Designing a nanobody against ribosomal protein L7Ae

The target is ribosomal protein L7Ae from Bacillota: MDSKEKLLGTLGLCQRAGKLKSGEFAVLEAIRKKTAIMVIVSNDASDNTKKEFSDKCSYYKVPIYFYGTMDELGHAIGKDVRTSLAITDAGFAKTLIKNLLSEKSTEEM

The starting nanobody, numbered sequentially rather than by an antibody scheme: QLQLVESGGGLVQAGGSMRLSCAASRNIILYFMGWHRQAPGKQRELVAKILGNVAFYADSVKGRFTISRDNTKNTVYLQMNSLKVEDTAVYYCAALDSYTNTYYWGQGTQVTVSS

This is the structural model for those sequences.
């Protein structure tokens, strides 16, 4: 089973349910308003973008994870490229975090 | 860069409880935080890990151990209940930075469970 396919598929479901914000400005707004339960940023985002999201998530106490490419994230939600996503639903966030925790155990080696 | 300091270990009788603490030198919201342990002559094994409000536990500790965190103190806890002799080990705090895929480790704290 491809754990990446599960994670990206869950992102697509989250988008269709209206529980996901995408795009830098919308995600930053969700962080500031505390509607973001977690944030995902692509690995191929610029260093400046990664730092900005890390700083904001740290300040507002929002979990952040770097995952995938901007092409993968955009395609998963039926959009063009996307560097950043905010999950606004606790149930979807829990599922996504479980998938990430399982992947990181494997990637440690 | 990130420094982790464990505390709270010691000697406890089987059936007892103990809480370990891991103080981090930076904001822990950015890291996957976890506890590992290594018994004498055995390989280090994962005990529990946490990101956000979601925790994962090794089967051997499910229902007995609870990982939690206090973001205001940059501290992660491991509450260990119903301790068994086989829980005897050095317990290490770990943090994973997903940006660099780098693990940071504390020096460990000894937990000894006597029958």
């Amino acid at each position: 089973m491809d754990s990446k396919e599960k994670l990206l598929g869950t992102l697509g479901l989250c988008q269709r349910a209206g529980k996901l914000k995408s795009g830098e400005f919308a995600v930053l707004e969700a962080i500031r308003k505390k509607t973001a339960i977690m944030v995902i940023v692509s690995n191929d985002a610029s260093d400046n973008t990664k730092k900005e999201f890390s700083d904001k998530c740290s300040y507002y106490k929002v979990p952040i994870y770097f995952y995938g490419t901007m092409d993968e994230l955009g395609h998963a939600i039926g959009k063009d490229v996307r560097t950043s996503l905010a999950i606004t639903d606790a149930g979807f966030a829990k599922t996504l975090i479980k998938n990430l925790l399982s992947e990181k155990s494997t990637e440690e080696m | 860069q990130l420094q982790l300091v464990e505390s709270g270990g010691g000697l406890v009788q089987a059936g007892g409880s103990m809480r370990l603490s891991c103080a981090a030198s930076r904001n822990i919201i950015l890291y996957f935080m976890g506890w590992h342990r290594q018994a004498p002559g055995k390989q280090r094994e994962l005990v529990a890990k946490i990101l956000g409000n979601v925790a994962f536990y090794a089967d051997s500790v499910k229902g007995r151990f609870t990982i939690s965190r206090d973001n205001t103190k940059n501290t992660v806890y491991l509450q260990m209940n119903s301790l068994k002799v086989e829980d005897t080990a050095v317990y290490y705090c770990a943090a994973l930075d997903s940006y660099t895929n780098t693990y940071y480790w504390g020096q460990g704290t000894q937990v000894t469970v006597s029958s």

All structures and binding effects here are computed predictions, not laboratory measurements.

Problem: In the binder's CDR1, I29 rests on target S58, K61, V62 and P63, and L30 on target S54. In CDR3, Y103 meets target E108. Is I29T/L30D/Y103F neutral for binding?

Solution: No, it is predicted to be very detrimental, and the starting design stays. No reliable pose emerges. Making two hydrophobic contacts polar may be responsible, but the mutations are not tested separately.

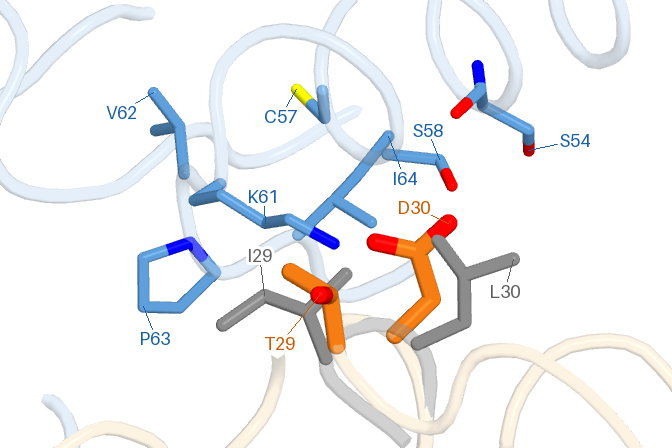
I29T/L30D overlaid on the earlier pose near target S54, S58 and P63, with old side chains gray, new ones orange and target residues blue. Only one of the repeated predictions is pictured each time, with dashes for its possible hydrogen bonds; the text follows the consensus of the predictions, so the two can differ.

Problem: In CDR3, S98 touches target Y65 and hydrogen-bonds to the target's F66 backbone, N101 has no consistent partner, and Y103 meets target E108. Is binding preserved, improved or reduced following S98R/N101L/Y103L?

Solution: Sharply reduced, the model predicts, so the candidate is dropped. The binder cannot be placed with confidence; arginine may be too large for the serine's site.

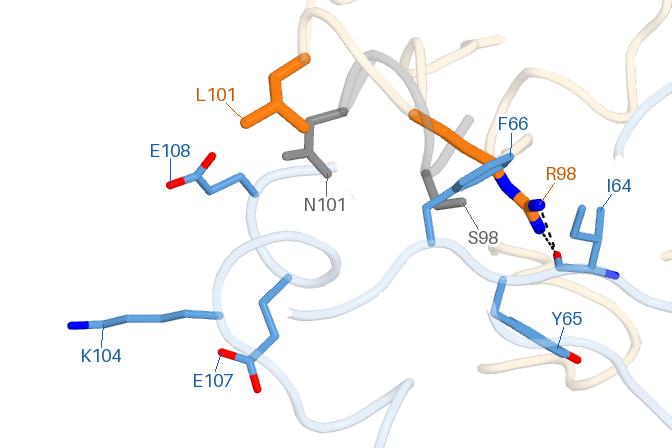
S98R/N101L beside target Y65, F66 and K104.

Problem: L51 in CDR2 lies against target I97. True or false: L51F would boost the binder's affinity.

Solution: True, predicted affinity rises, and this becomes the running best. F51 keeps target I97 and adds P63, I64 and Y65. The ring probably fills this hydrophobic patch better, outweighing the CDR1 packing lost at target S54 and S58.

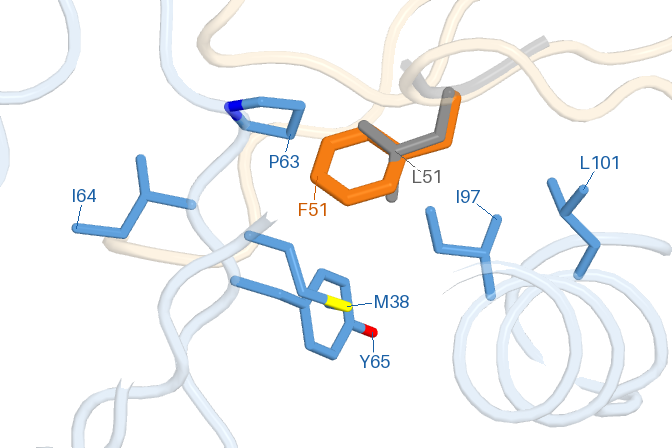
L51F among target P63, I64, Y65 and I97.

Problem: F32 in CDR1 nestles against target Y65, L100, L101 and T106. Would F32Y be a gain or a loss?

Solution: A large predicted loss, so F32 stays. With no dependable pose, we can only infer that the added hydroxyl is costly to bury beside leucines.

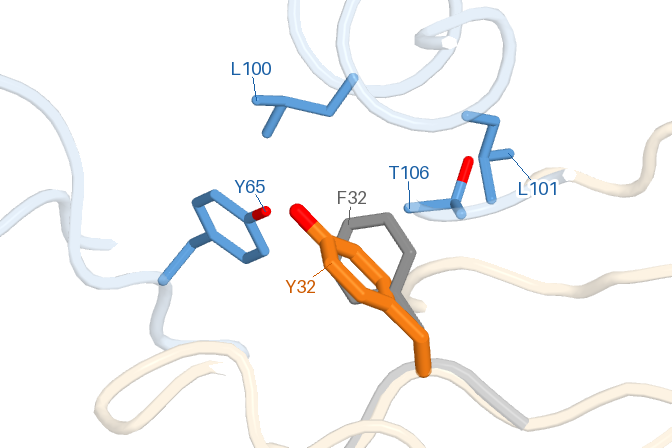
F32Y overlaid on the earlier pose near target Y65, L100 and L101.

Problem: Take the same F32, against target Y65, L100, L101 and T106. Does F32W affect binding?

Solution: It seems to: predicted binding weakens greatly, and F32 remains. Again no convincing complex forms. Since both larger aromatics fail, the site probably has little spare room.

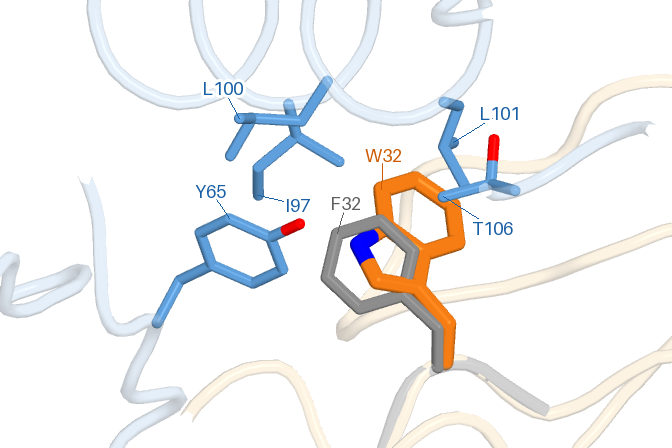
F32W overlaid on the earlier pose near target Y65, I97, L100 and L101.

Problem: Binder L30 now grazes target S54, S58 and I64. Binder S98 contacts target Y65 and F66, bonding to the latter's backbone, while binder Y103 touches target M109 and bonds to the S105 backbone. Is L30Q/S98P/Y103F a neutral change?

Solution: No, it is modelled as far worse and is discarded. Q30 hydrogen-bonds to the target's S54 backbone, but neighbouring binder residues N27 and I29 lose contacts. P98 and F103 still pack, yet neither keeps its hydrogen bond. Their missing hydroxyls plausibly contribute to the loss.

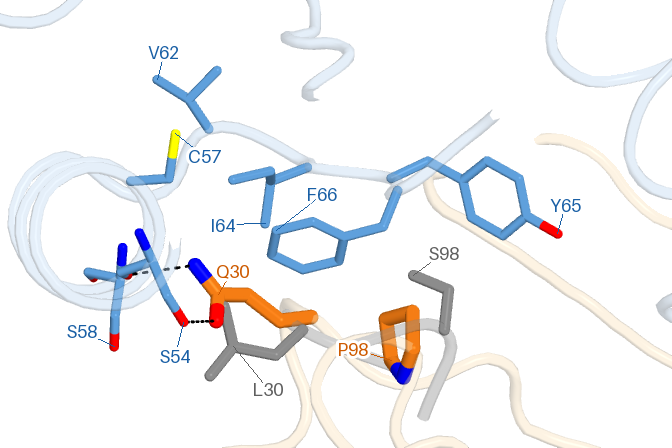
L30Q/S98P beside target S54, S58, I64, Y65 and F66.

Problem: Binder F51 covers target P63, I64, Y65 and I97. Does F51Y preserve, improve or reduce binding?

Solution: It greatly reduces predicted binding, so F51 stays. Y51 gains a hydrogen bond to the target's I64 backbone but loses contact with target Y65. Accommodating the hydroxyl may pull the ring away from more valuable packing.

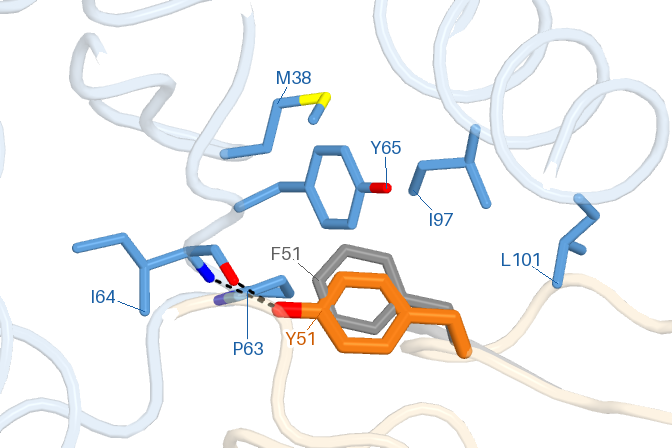
F51Y among target P63, I64, Y65 and I97.

Problem: K49 in CDR2 lies along target L101 and hydrogen-bonds to its backbone, while binder F51 covers the patch around target P63 and I97. True or false: K49L/F51W would raise affinity.

Solution: False; computed affinity falls steeply, and neither mutation is kept. The pose is unresolved. Leucine cannot make lysine's side-chain hydrogen bond and tryptophan may crowd the patch, so either could be responsible.

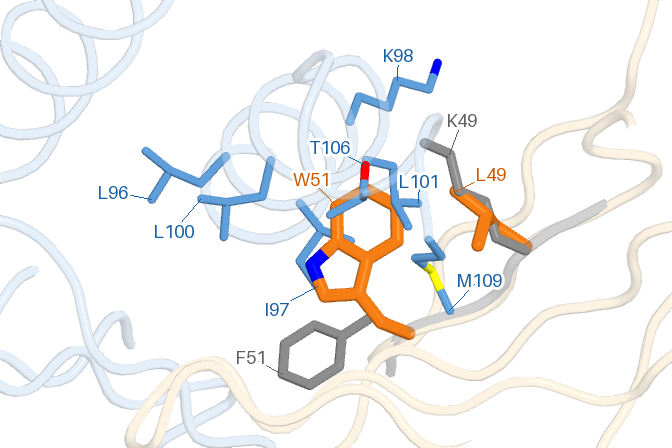
K49L/F51W overlaid on the earlier pose near target I97, L100 and L101.

Problem: L96 in CDR3 touches target M109. Would L96Y be a gain or a loss?

Solution: A predicted gain, and it joins L51F in the running best. Y96 lies against target Y65 and K104 and hydrogen-bonds to that lysine. A ring with a polar tip seems well suited to this partly aromatic, partly charged surface.

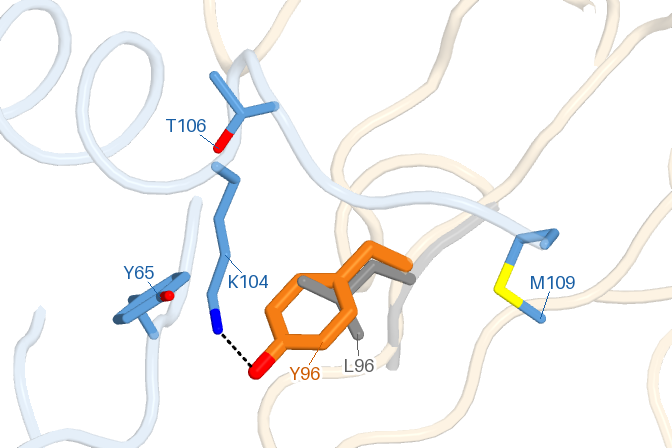
L96Y beside target Y65, K104 and M109.

Problem: F56 in CDR2 rests on target L101, and binder Y103 on target E107 and M109. Tell me whether F56E/Y103N affects binding.

Solution: It seems to: predicted binding improves, and both mutations carry forward. E56 still contacts target L101, N103 only brushes target E108 and M109, and binder F32 now reaches M109 too. Neither replaced ring appears essential, though the contacts do not clearly explain the gain.

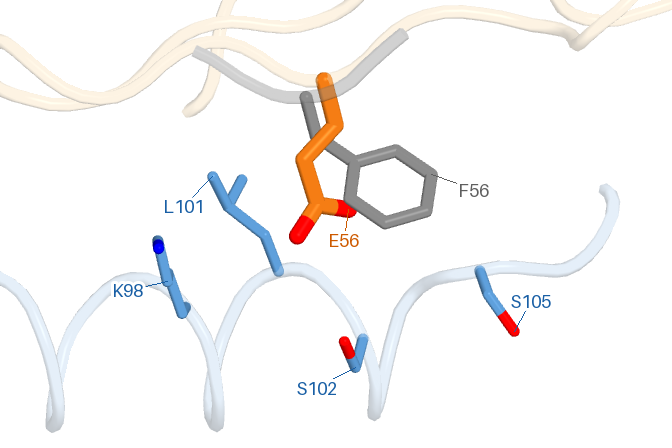
F56E beside target K98, L101, S102 and S105.

Problem: Y99 in CDR3 leans on target K50 and F66. Is Y99R neutral as far as binding goes?

Solution: Yes, about neutral in the prediction, so the running best is unchanged. R99 keeps both contacts and adds target K51. Its long side chain can probably stand in for the ring.

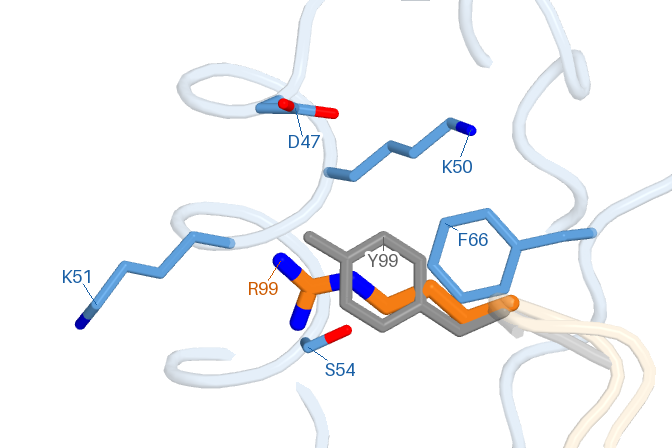
Y99R beside target K50, K51 and F66.

Problem: Binder F32 now contacts target Y65, L100, L101, K104 and M109. In this setting, is binding preserved, improved or reduced by F32Y?

Solution: Predicted binding is again much reduced, and F32 stays. The binder adopts a different pose, with Y32 against target K61, suggesting that the original site still cannot accept a hydroxyl.

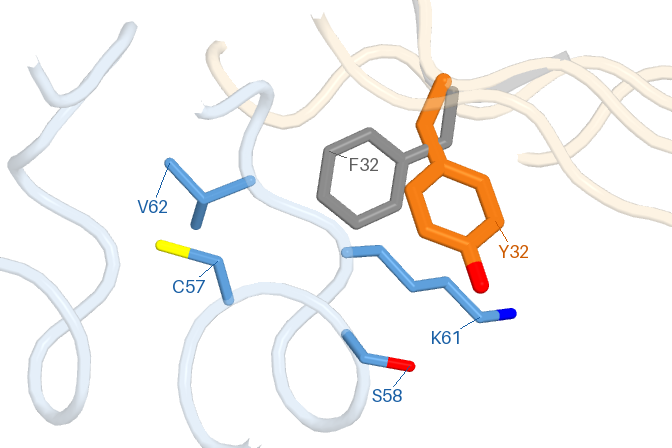
F32Y near target C57, S58, K61 and V62, with the old binder overlaid on the new pose.

Problem: Binder F51 sits on target P63, I64, Y65 and I97, and its neighbour G52 skims target P63. True or false: F51V/G52R would boost affinity.

Solution: False; expected affinity drops sharply, and the candidate is set aside. No trustworthy pose results. Valine may leave the patch underfilled, or arginine may not fit where glycine does.

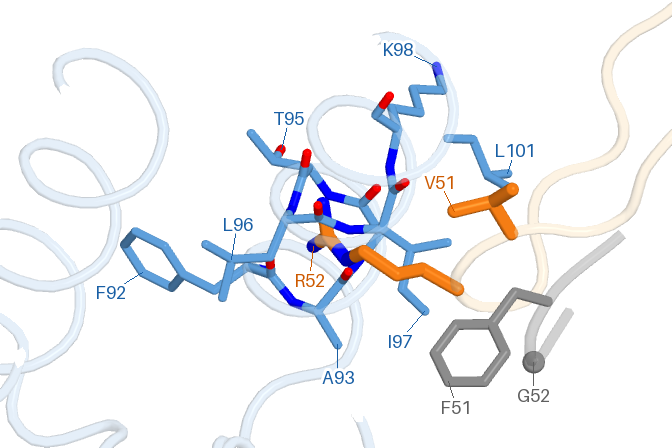
F51V/G52R overlaid on the earlier pose near target K94, I97 and L101.

Problem: M33 in CDR1 grazes target M109. In CDR2, G52 skims target P63, and A55 makes no lasting contact. Would M33L/G52S/A55T be a gain or a loss?

Solution: A predicted loss, so the running best stands. S52 settles against target P63, while L33 and T55 have no stable target partners. Binder F32 loses target M109 and binder F51 loses target I64, so mutating their neighbours may shift these rings.

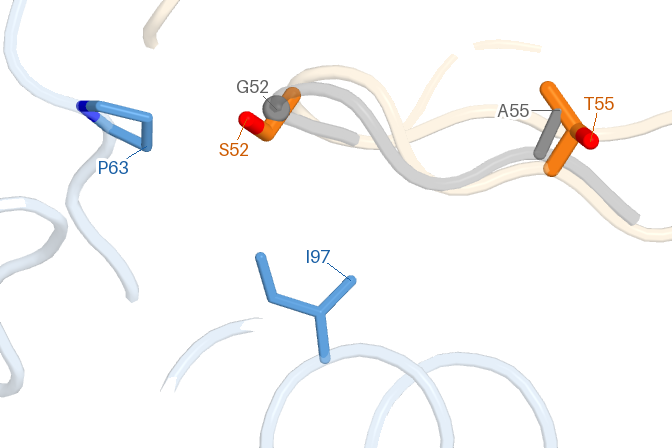
G52S/A55T near target P63 and I97.

Problem: Binder Y96 contacts target Y65, K104 and M109, with a hydrogen bond to the lysine. Tell me whether Y96E affects binding.

Solution: It appears to: modelled binding is far weaker, and Y96 stays. E96 forms a salt bridge with target K104 but gives up Y65 and M109, and binder F32 and W105 also lose that methionine. The charge pair apparently cannot repay the lost packing.

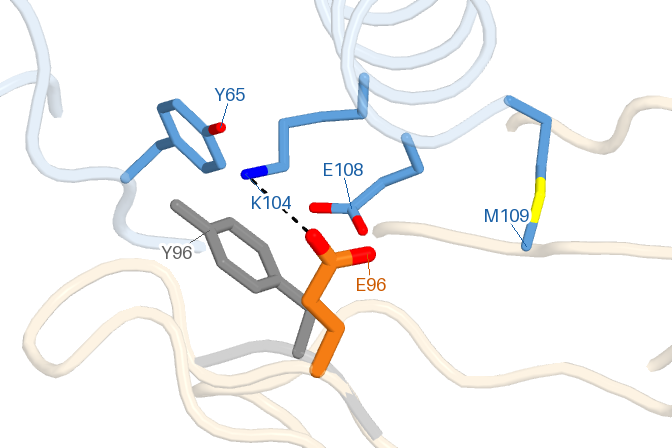
Y96E beside target Y65, K104 and M109.

Problem: Binder L30 touches target S58, binder G52 skims target P63, and binder Y99 leans on target K50 and F66. Is L30S/G52S/Y99R a neutral change?

Solution: No, it is predicted to be beneficial, and all three are kept. S30 contacts target I64 and hydrogen-bonds to its backbone, S52 brushes target P63 and I97, and R99 retains target F66. Binder N27 loses its bonds to target S58, and binder F51 loses target I64. The new backbone bond is a plausible cause of the gain, but no candidate isolates L30S.

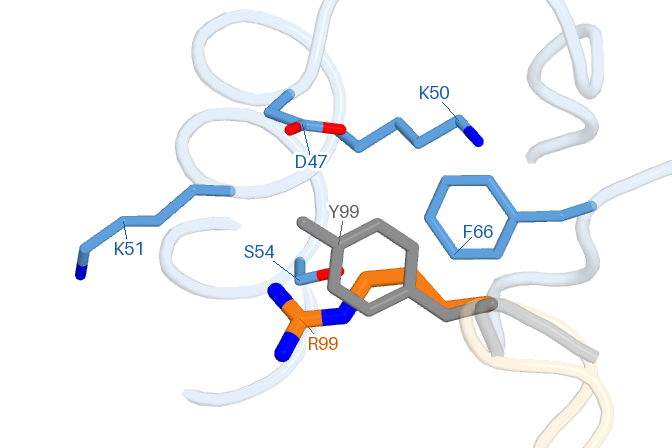
Y99R near target D47, K50 and F66.

The best design overall carries L30S/L51F/G52S/F56E/L96Y/Y99R/Y103N. Its interface is confidently modelled, and it is predicted to bind far better than the start: QLQLVESGGGLVQAGGSMRLSCAASRNIISYFMGWHRQAPGKQRELVAKIFSNVAEYADSVKGRFTISRDNTKNTVYLQMNSLKVEDTAVYYCAAYDSRTNTNYWGQGTQVTVSS

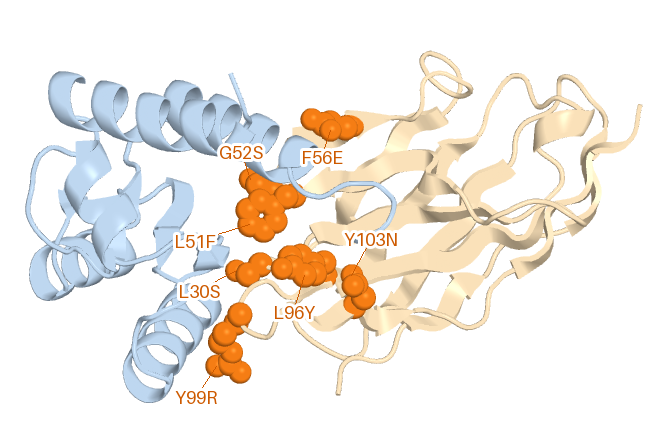
The final complex, with the target pale blue, the binder pale orange and side chains that differ from the start as orange spheres.

What, then, does this target want? The predictions favor three binder rings gathered around target Y65: phenylalanine at 32 against target L100 and L101, phenylalanine at 51 against target P63 and I97, and tyrosine at 96 reaching target K104. Around them, they favor side chains that hydrogen-bond to the target's backbone, with binder S30, S98 and K49 meeting target I64, F66 and L101 respectively, although none is tested alone. Binder position 99 accepts tyrosine or arginine, and 56 and 103 can turn polar together.

The predictions argue against a hydroxyl on the ring at binder position 32 or 51, tryptophan at 32, and glutamate at 96. On this surface, a new hydrogen bond or salt bridge seems a poor trade when it costs a ring its packing against target Y65.